# Designing a minibinder for a Sulfuracidifex RNA pyrophosphohydrolase

The target is an RNA pyrophosphohydrolase from Sulfuracidifex, or possibly one domain of it.

Target sequence: MNDYRRTCLAIVRKKGEFLMFLKKKGLGEGYYNFPGGKVEKGEKPCECAVRELKEETCLNGEELEKVGEITYRLDDGEISQMSIYEIKKYNGELCESDEGRPLWVKEIPLDKMWEDDKVWIPMVMSGKKVKCEFLFSSDWKQYHGGECKEASF

Its site combines strands bearing R5, Y31, N33, K38 and Y72, a helix bearing D116 and D117, and loops bearing L27, W114, D139, W140 and K141.

The 74-residue starting binder: GAERFLEALEESGAYSPETVERVRRLLARSPEARARAEEYLEVLRRASRKDPDLNVAKVFAPFFEEMGDVVEGQ

Co-folded model of the target and the binder:
């Protein structure tokens, strides 16, 4: 039985810049990511994107568009699925917290991203919507490849 | 670093305090072990973003296979 573990990401654009989150605590400390996190039980992925955006940046997402769905398959049969939303309309002002600092970046730092990110991020940033599948070893150490296809949601 | 690797071991709940302490001593004395720990910590960071229920013991198992004799004091 496939027991999906699910995450969400929120993409916010402003005048050619992208909102990222620099983590101050925990495992990802010191790394830039898009706002996002774990989809909670009983929560829809779109609700996760709004919640995580608020928690990490203080912005209130008001209009969302799904732009990506990435399935990570591990060679032991486990599956994780990430749902990606562009926030088309929002309000509020950025805030900093103990968890991290939101900031606007002109260029996504792809040289600091992983093999799968280098595939899907440029496609989405160019305006495409994607469904992707990526295969990893069960310890996540080895990337076994994958692909992204343009999609509709 | 070394402190974050040890923290990840502790937080996982998969390793006894004795094992964590042996790793701490190993990391204090071995630049090679620190470098390997950093590599596995980087894998964990990458994976945690993609897998919210990540099994830390599964990610770190190869470290213990590679360093097992040294961790056990052999």
């Amino acid at each position: 039985m496939n027991d999906y573990r699910r995450t969400c990401l929120a993409i916010v654009r402003k005048k050619g810049e992208f909102l990222m989150f620099l983590k101050k605590k925990g495992l990802g400390e010191g790394y830039y990511n898009f706002p996002g996190g774990k989809v909670e039980k009983g929560e829809k992925p779109c609700e996760c994107a709004v919640r995580e955006l608020k928690e990490e940046t203080c912005l209130n997402g008001e209009e969302l568009e799904k732009v990506g769905e990435i399935t990570y398959r591990l060679d032991d049969g486990e599956i994780s699925q990430m749902s990606i939303y562009e926030i088309k309309k929002y309000n509020g002002e950025l805030c900093e917290s103990d968890e991290g600092r939101p900031l606007w970046v002109k260029e996504i730092p792809l040289d600091k991203m992983w093999e799968d990110d280098k595939v899907w991020i440029p496609m989405v940033m160019s305006g495409k919507k994607v469904k992707c599948e990526f295969l990893f070893s069960s310890d996540w150490k080895q990337y076994h490849g994958g692909e992204c296809k343009e999609a509709s949601f | 670093g070394a402190e974050r690797f040890l923290e990840a071991l502790e937080e996982s709940g998969a390793y006894s305090p004795e094992t964590v302490e042996r790793v701490r001593r190993l990391l204090a004395r071995s630049p090679e072990a620190r470098a390997r720990a950093e590599e596995y910590l980087e894998v964990l960071r990458r994976a945690s973003r993609k897998d919210p229920d990540l099994n830390v013991a599964k990610v770190f198992a190869p470290f213990f296979e590679e360093m097992g004799d040294v961790v056990e004091g052999q």

All structures and outcomes here are a model's predictions, unverified by experiment. Each variant is compared with the template, the best design so far, and its mutations carry forward only where stated. Mutated residues belong to the binder, and their contact partners to the target.

## R45L and K50L

Problem: In helix 3, R45 touches L27 and hydrogen-bonds to Y31. K50 lies against Y72 and W140, salt-bridges D116 and makes a backbone hydrogen bond to S80. How do two leucines affect affinity?

Solution: Predicted affinity decreases, and no reliable pose emerges. Leucine cannot replace either side chain's polar bonds, which may explain the loss.

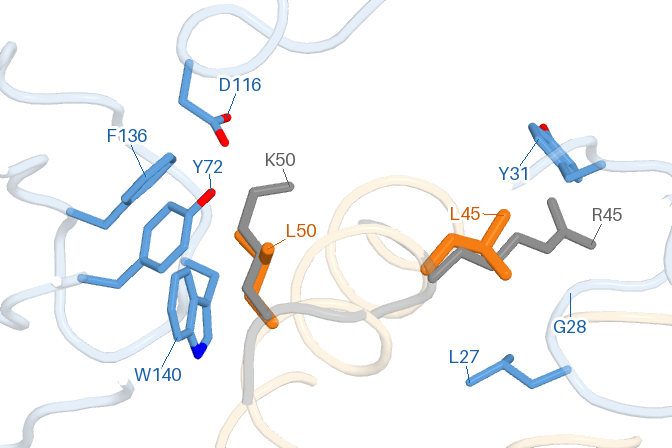
K50L and R45L near Y31, Y72 and D116, with old side chains gray, new ones orange and target residues blue. Here and below, any dashes link polar atoms that lie close in one sampled model; the text follows the consensus of the predictions, so the two can differ.

## A47L and P52W

Problem: A47 in helix 3 rests on W140, and loop residue P52 on R5, T7 and K38. True or false: this variant binds less well than the template.

Solution: True; predicted binding is far worse, with no dependable pose. Either larger side chain could crowd a close fit.

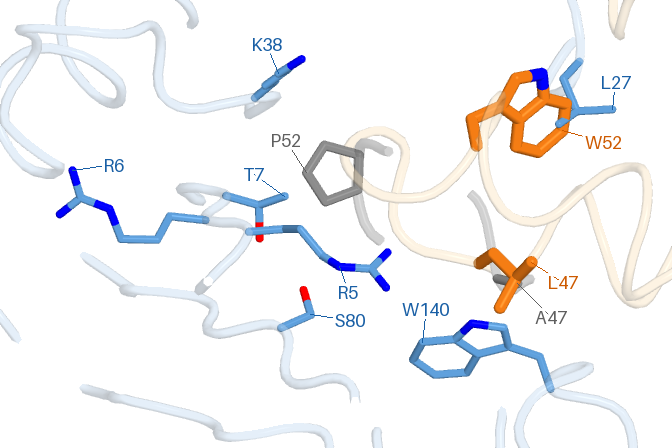
P52W and A47L near R5, K38 and W140, overlaid on the template's pose.

## V43F and K50Y

Problem: V43 in helix 3 touches W140 and K141, while K50 pairs with D116. Do aromatic rings here improve complementarity?

Solution: No, modelled binding worsens and placement becomes uncertain. Added bulk or lost charge could be responsible.

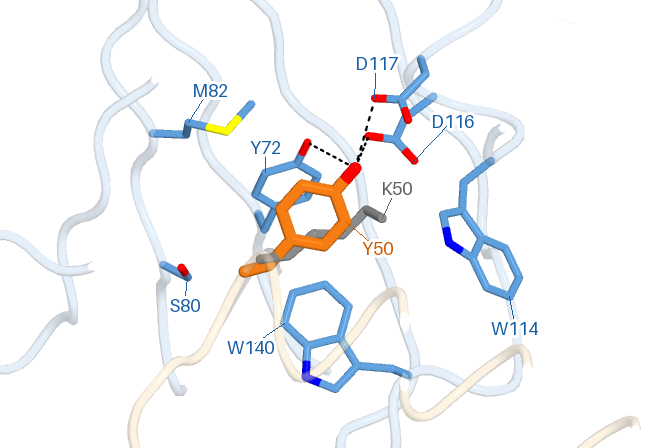
K50Y near Y72, D116 and W140.

## E42R and K50E

Problem: E42 in helix 3 hydrogen-bonds to Y31, and K50 salt-bridges D116. Is binding gained or reduced by reversing both charges?

Solution: Reduced, the model predicts, without settling on a pose. Glutamate at 50 would probably repel the target's D116 and D117.

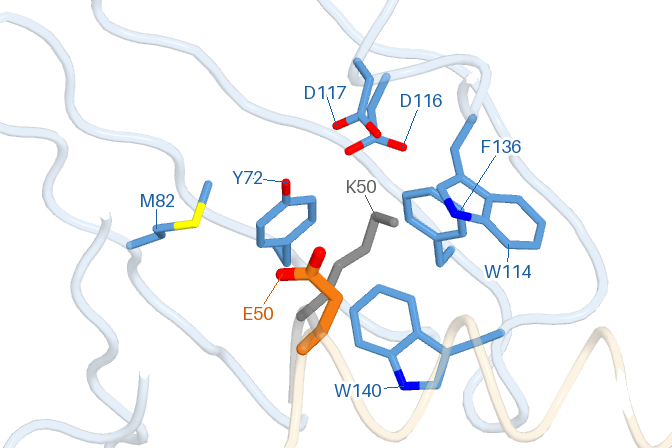
K50E near D116 and D117.

## E42L and D51N

Problem: E42 bonds to Y31, while loop residue D51 touches W140 and salt-bridges R5. What is the expected outcome of neutralizing both?

Solution: Probably diminished binding, with no trustworthy pose. Asparagine keeps aspartate's size but not its charge, so the lost salt bridge is one suspect.

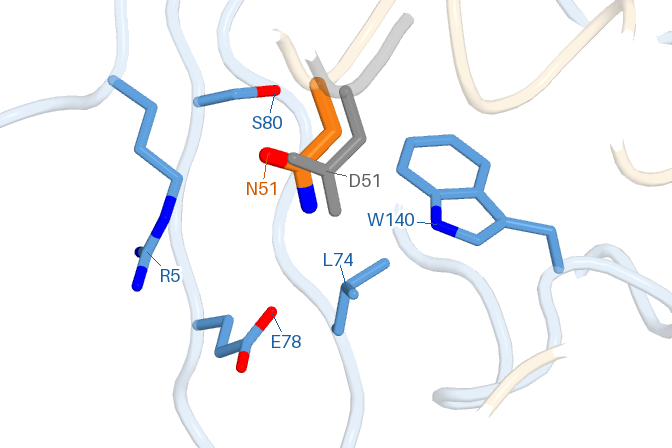
D51N near R5 and W140.

## Y40F and R49Y

Problem: In helix 3, Y40 hydrogen-bonds to K141, while R49 hydrogen-bonds to N33 and salt-bridges D117. Evaluate the effect of these mutations on affinity.

Solution: Computed affinity decreases, and the pose is unresolved. Removing both a hydroxyl and a positive charge plausibly costs polar contacts.

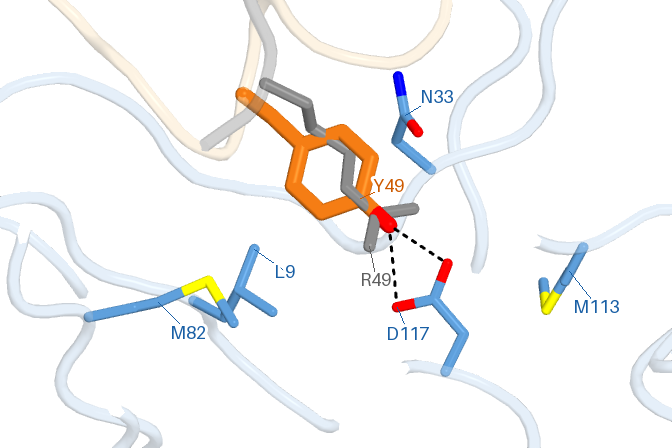
R49Y near N33 and D117.

## V43Y and K58E

Problem: V43 sits against W140 and K141. K58 in helix 4 touches S138 and salt-bridges D76. True or false: these mutations weaken binding.

Solution: True; predicted binding falls sharply, leaving no credible pose. A ring may not fit at 43, and glutamate may repel D76.

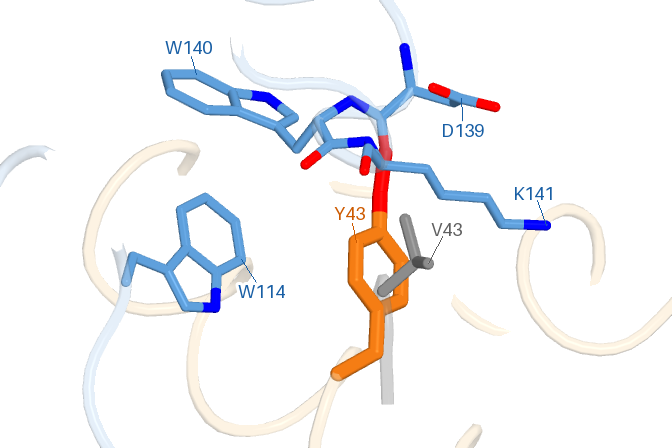
V43Y near W114, W140 and K141.

## E42K and L44F

Problem: E42 bonds to Y31, and L44 in helix 3 leans on L27. Do these mutations improve complementarity?

Solution: No, predicted binding is about the same, and the template stays. K42 only grazes Y31 and W114, while F44 and now the binder's A8 touch L27. The hydrogen bond at 42 seems dispensable, or its loss is offset.

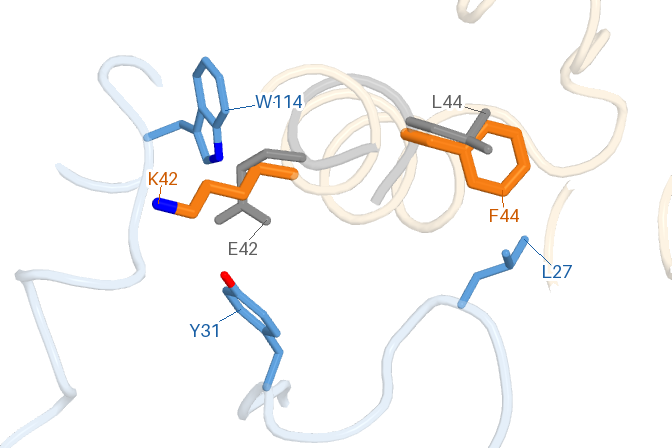
E42K and L44F near L27, Y31 and W114.

## K50E and P52W

Problem: K50 pairs with D116, and P52 nestles against R5, T7 and K38. Is binding gained or reduced?

Solution: Greatly reduced in the prediction, with no clear pose. Both variants containing P52W fare very badly, suggesting that this loop needs proline's compact, rigid shape.

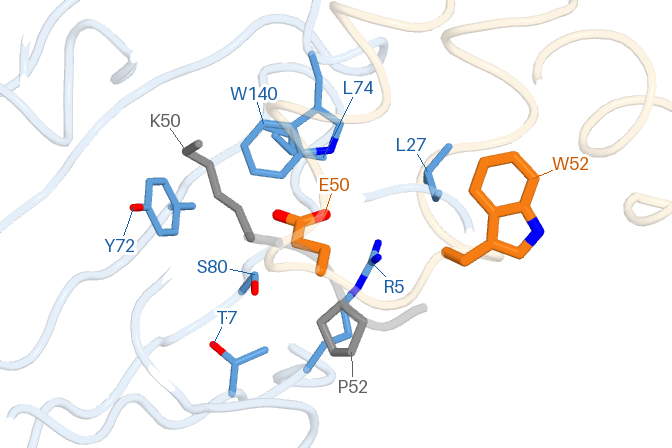
K50E and P52W near R5, Y72 and W140, overlaid on the template's pose.

## R49K and K58F

Problem: R49 engages N33 and D117, while K58 engages D76 and S138. What outcome do you expect?

Solution: Probably much weaker binding, and the model cannot place the binder reliably. Lysine keeps the charge at 49 but has less reach, while phenylalanine cannot salt-bridge; either could matter.

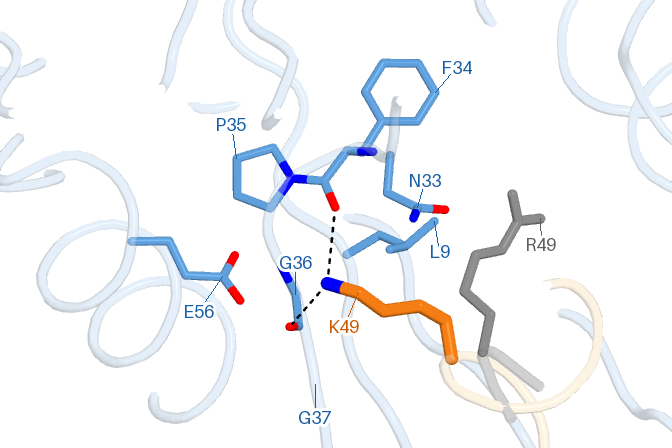
R49K near L9, N33 and E56.

## R46Q and K50R

Problem: R46 in helix 3 touches W114, and K50 contacts Y72, S80, D116 and W140. Evaluate the effect on affinity.

Solution: Predicted affinity increases, and this variant becomes the template. Q46 still touches W114. R50 keeps lysine's contacts and adds W114 and a salt bridge to D117. The binder's R4 gains a hydrogen bond to the target's G26 backbone, while binder positions 40, 42 and 49 lose theirs. Arginine's broad charged tip likely suits the paired aspartates, though Q46 may contribute.

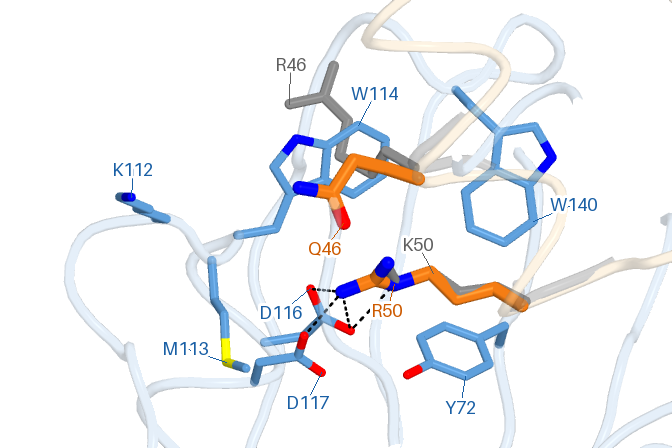
K50R and R46Q near W114, D116 and D117.

## E42W and K58R

Problem: E42 now just brushes Y31 and W114, while K58 touches S138 and pairs with D76. True or false: this variant binds less well.

Solution: True, as modelled. W42 reaches K112 and W114, but R58 scarcely meets D76. The new packing may not repay the contacts lost at 58.

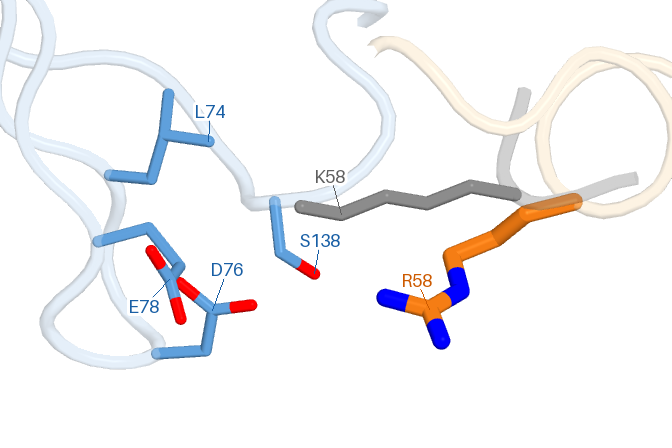
K58R near D76 and S138.

## Y40Q and P62K

Problem: Y40 lies against K141, and P62 in helix 4 skims D139. Do these mutations improve complementarity?

Solution: No, predicted binding worsens. Q40 hardly reaches K141, K62 only grazes D139 and K141, and the binder's R4 loses its bond to G26. Position 40 may need a ring's broad surface.

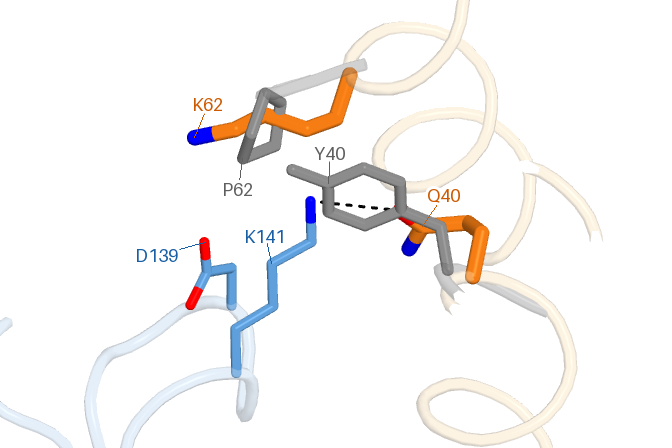
P62K and Y40Q near D139 and K141.

## R4I and R50I

Problem: R4 in helix 1 bonds to G26 and salt-bridges E29, while R50 bridges D116 and D117. Is binding gained or reduced with two isoleucines?

Solution: Reduced, by prediction. I4 makes only glancing contact. I50 touches Y72, F136 and W140 and keeps the backbone bond to S80. Hydrogen bonds appear elsewhere, but apparently cannot make up for the lost salt bridges.

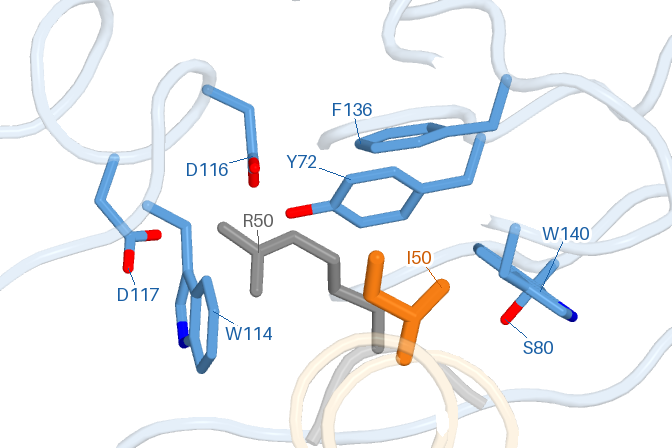
R50I near Y72, D116, D117 and W140.

## E42F and K58V

Problem: E42 is marginally in contact with Y31 and W114, and K58 meets D76 and S138. What is the expected outcome?

Solution: Probably diminished binding. F42 settles against Y31 and W114, while V58 touches D139 instead of lysine's partners. Again, extra aromatic contact may not offset losing K58.

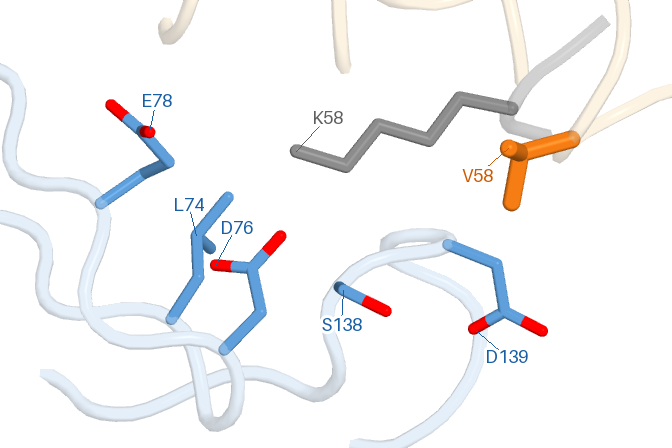
K58V near D76, S138 and D139.

## Y40F and Q46R

Problem: Y40 rests on K141, and Q46 on W114. Evaluate the effect of removing the hydroxyl at 40 and restoring arginine at 46.

Solution: Predicted affinity decreases steeply, with no convincing pose. The contacts do not explain so large a drop. Since the binder retains R50, that residue alone seems insufficient.

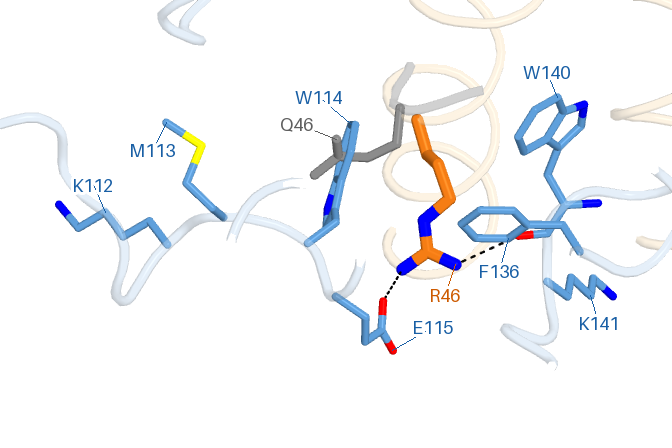
Q46R near K112, W114 and K141.

## Y40W and R45V

Problem: Y40 touches K141, and R45 lies along L27, G28 and Y31. True or false: this variant binds less well.

Solution: False; it is predicted to bind better and becomes the template. W40 covers D139 as well as K141, and V45 keeps all three partners. The binder's E42 and R49 regain hydrogen bonds to the target's Y31 and N33. The larger ring probably adds useful surface, while position 45 appears not to need a charge.

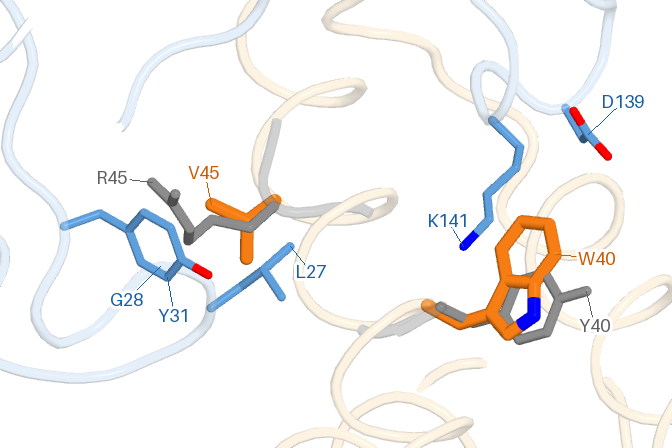
R45V and Y40W near L27, Y31, D139 and K141.

## P62S and F64L

Problem: In helix 4, P62 skims D139 and F64 has no lasting target contact. Do these mutations improve complementarity?

Solution: Yes, modelled binding improves, and both carry forward. S62 sits against D139 and hydrogen-bonds to it, which proline cannot do. That is the likelier cause, although L64, still without steady contact, could act indirectly.

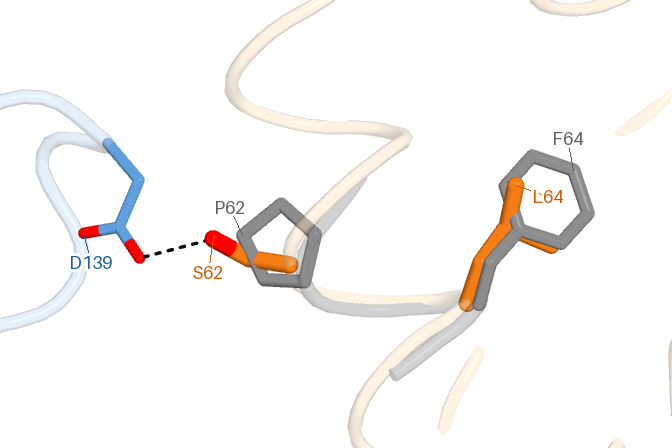
P62S and F64L, with the target's D139.

## Y15F and E72A

Problem: The binder's loop residues Y15 and E72 make no persistent target contact. Is binding gained or reduced?

Solution: Neither; predicted binding is essentially unchanged, and the template stays. The binder's R4 packs less against E29, but both new residues remain out of steady contact, which probably explains the indifference.

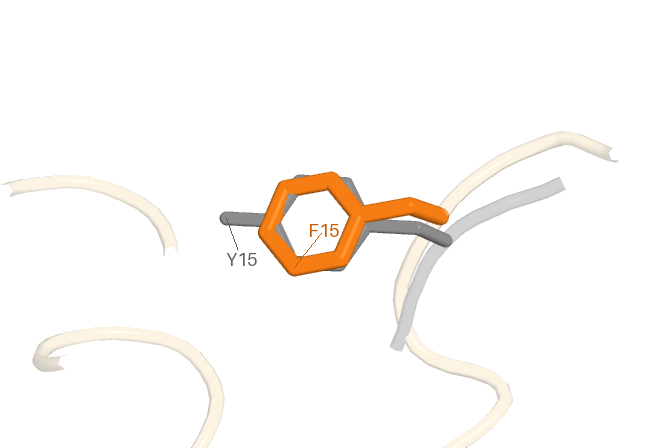
Y15F, with no target residue close enough to draw.

## What this target wants

The best design carries Y40W, R45V, R46Q, K50R, P62S and F64L. It has a confidently modelled interface and is predicted to bind far better than the start.

Final sequence: GAERFLEALEESGAYSPETVERVRRLLARSPEARARAEEWLEVLVQASRRDPDLNVAKVFASFLEEMGDVVEGQ

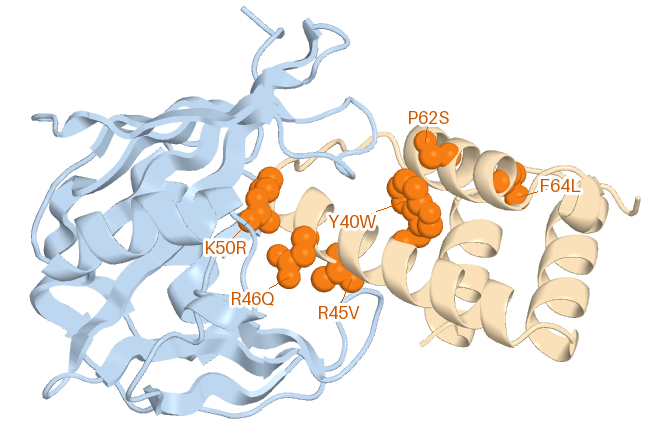
The final complex, with the target pale blue, the binder pale orange and the changed side chains as orange spheres.

Because mutations came in pairs, single-position preferences are inferences. The predictions favor an interface carried by binder helix 3 and the following loop, with matched charges: arginines at 49 and 50 for the target's D116 and D117, and aspartates at 51 and 53 for its R5 and K38. At the edge, binder R4 pairs with target E29.

For packing, they favor tryptophan at 40 against D139 and K141, compact V43 and A47 against W140, V45 against L27 and Y31, Q46 against W114, and proline at 52. In helix 4, they favor a small hydrogen-bond donor at 62 for D139, and lysine at 58, although its salt bridge to D76 is absent from the final model.

They argue against bulky replacements at 43, 47 and 52, uncharged or acidic residues at 50, phenylalanine or glutamine at 40, and replacing R49, D51 or K58.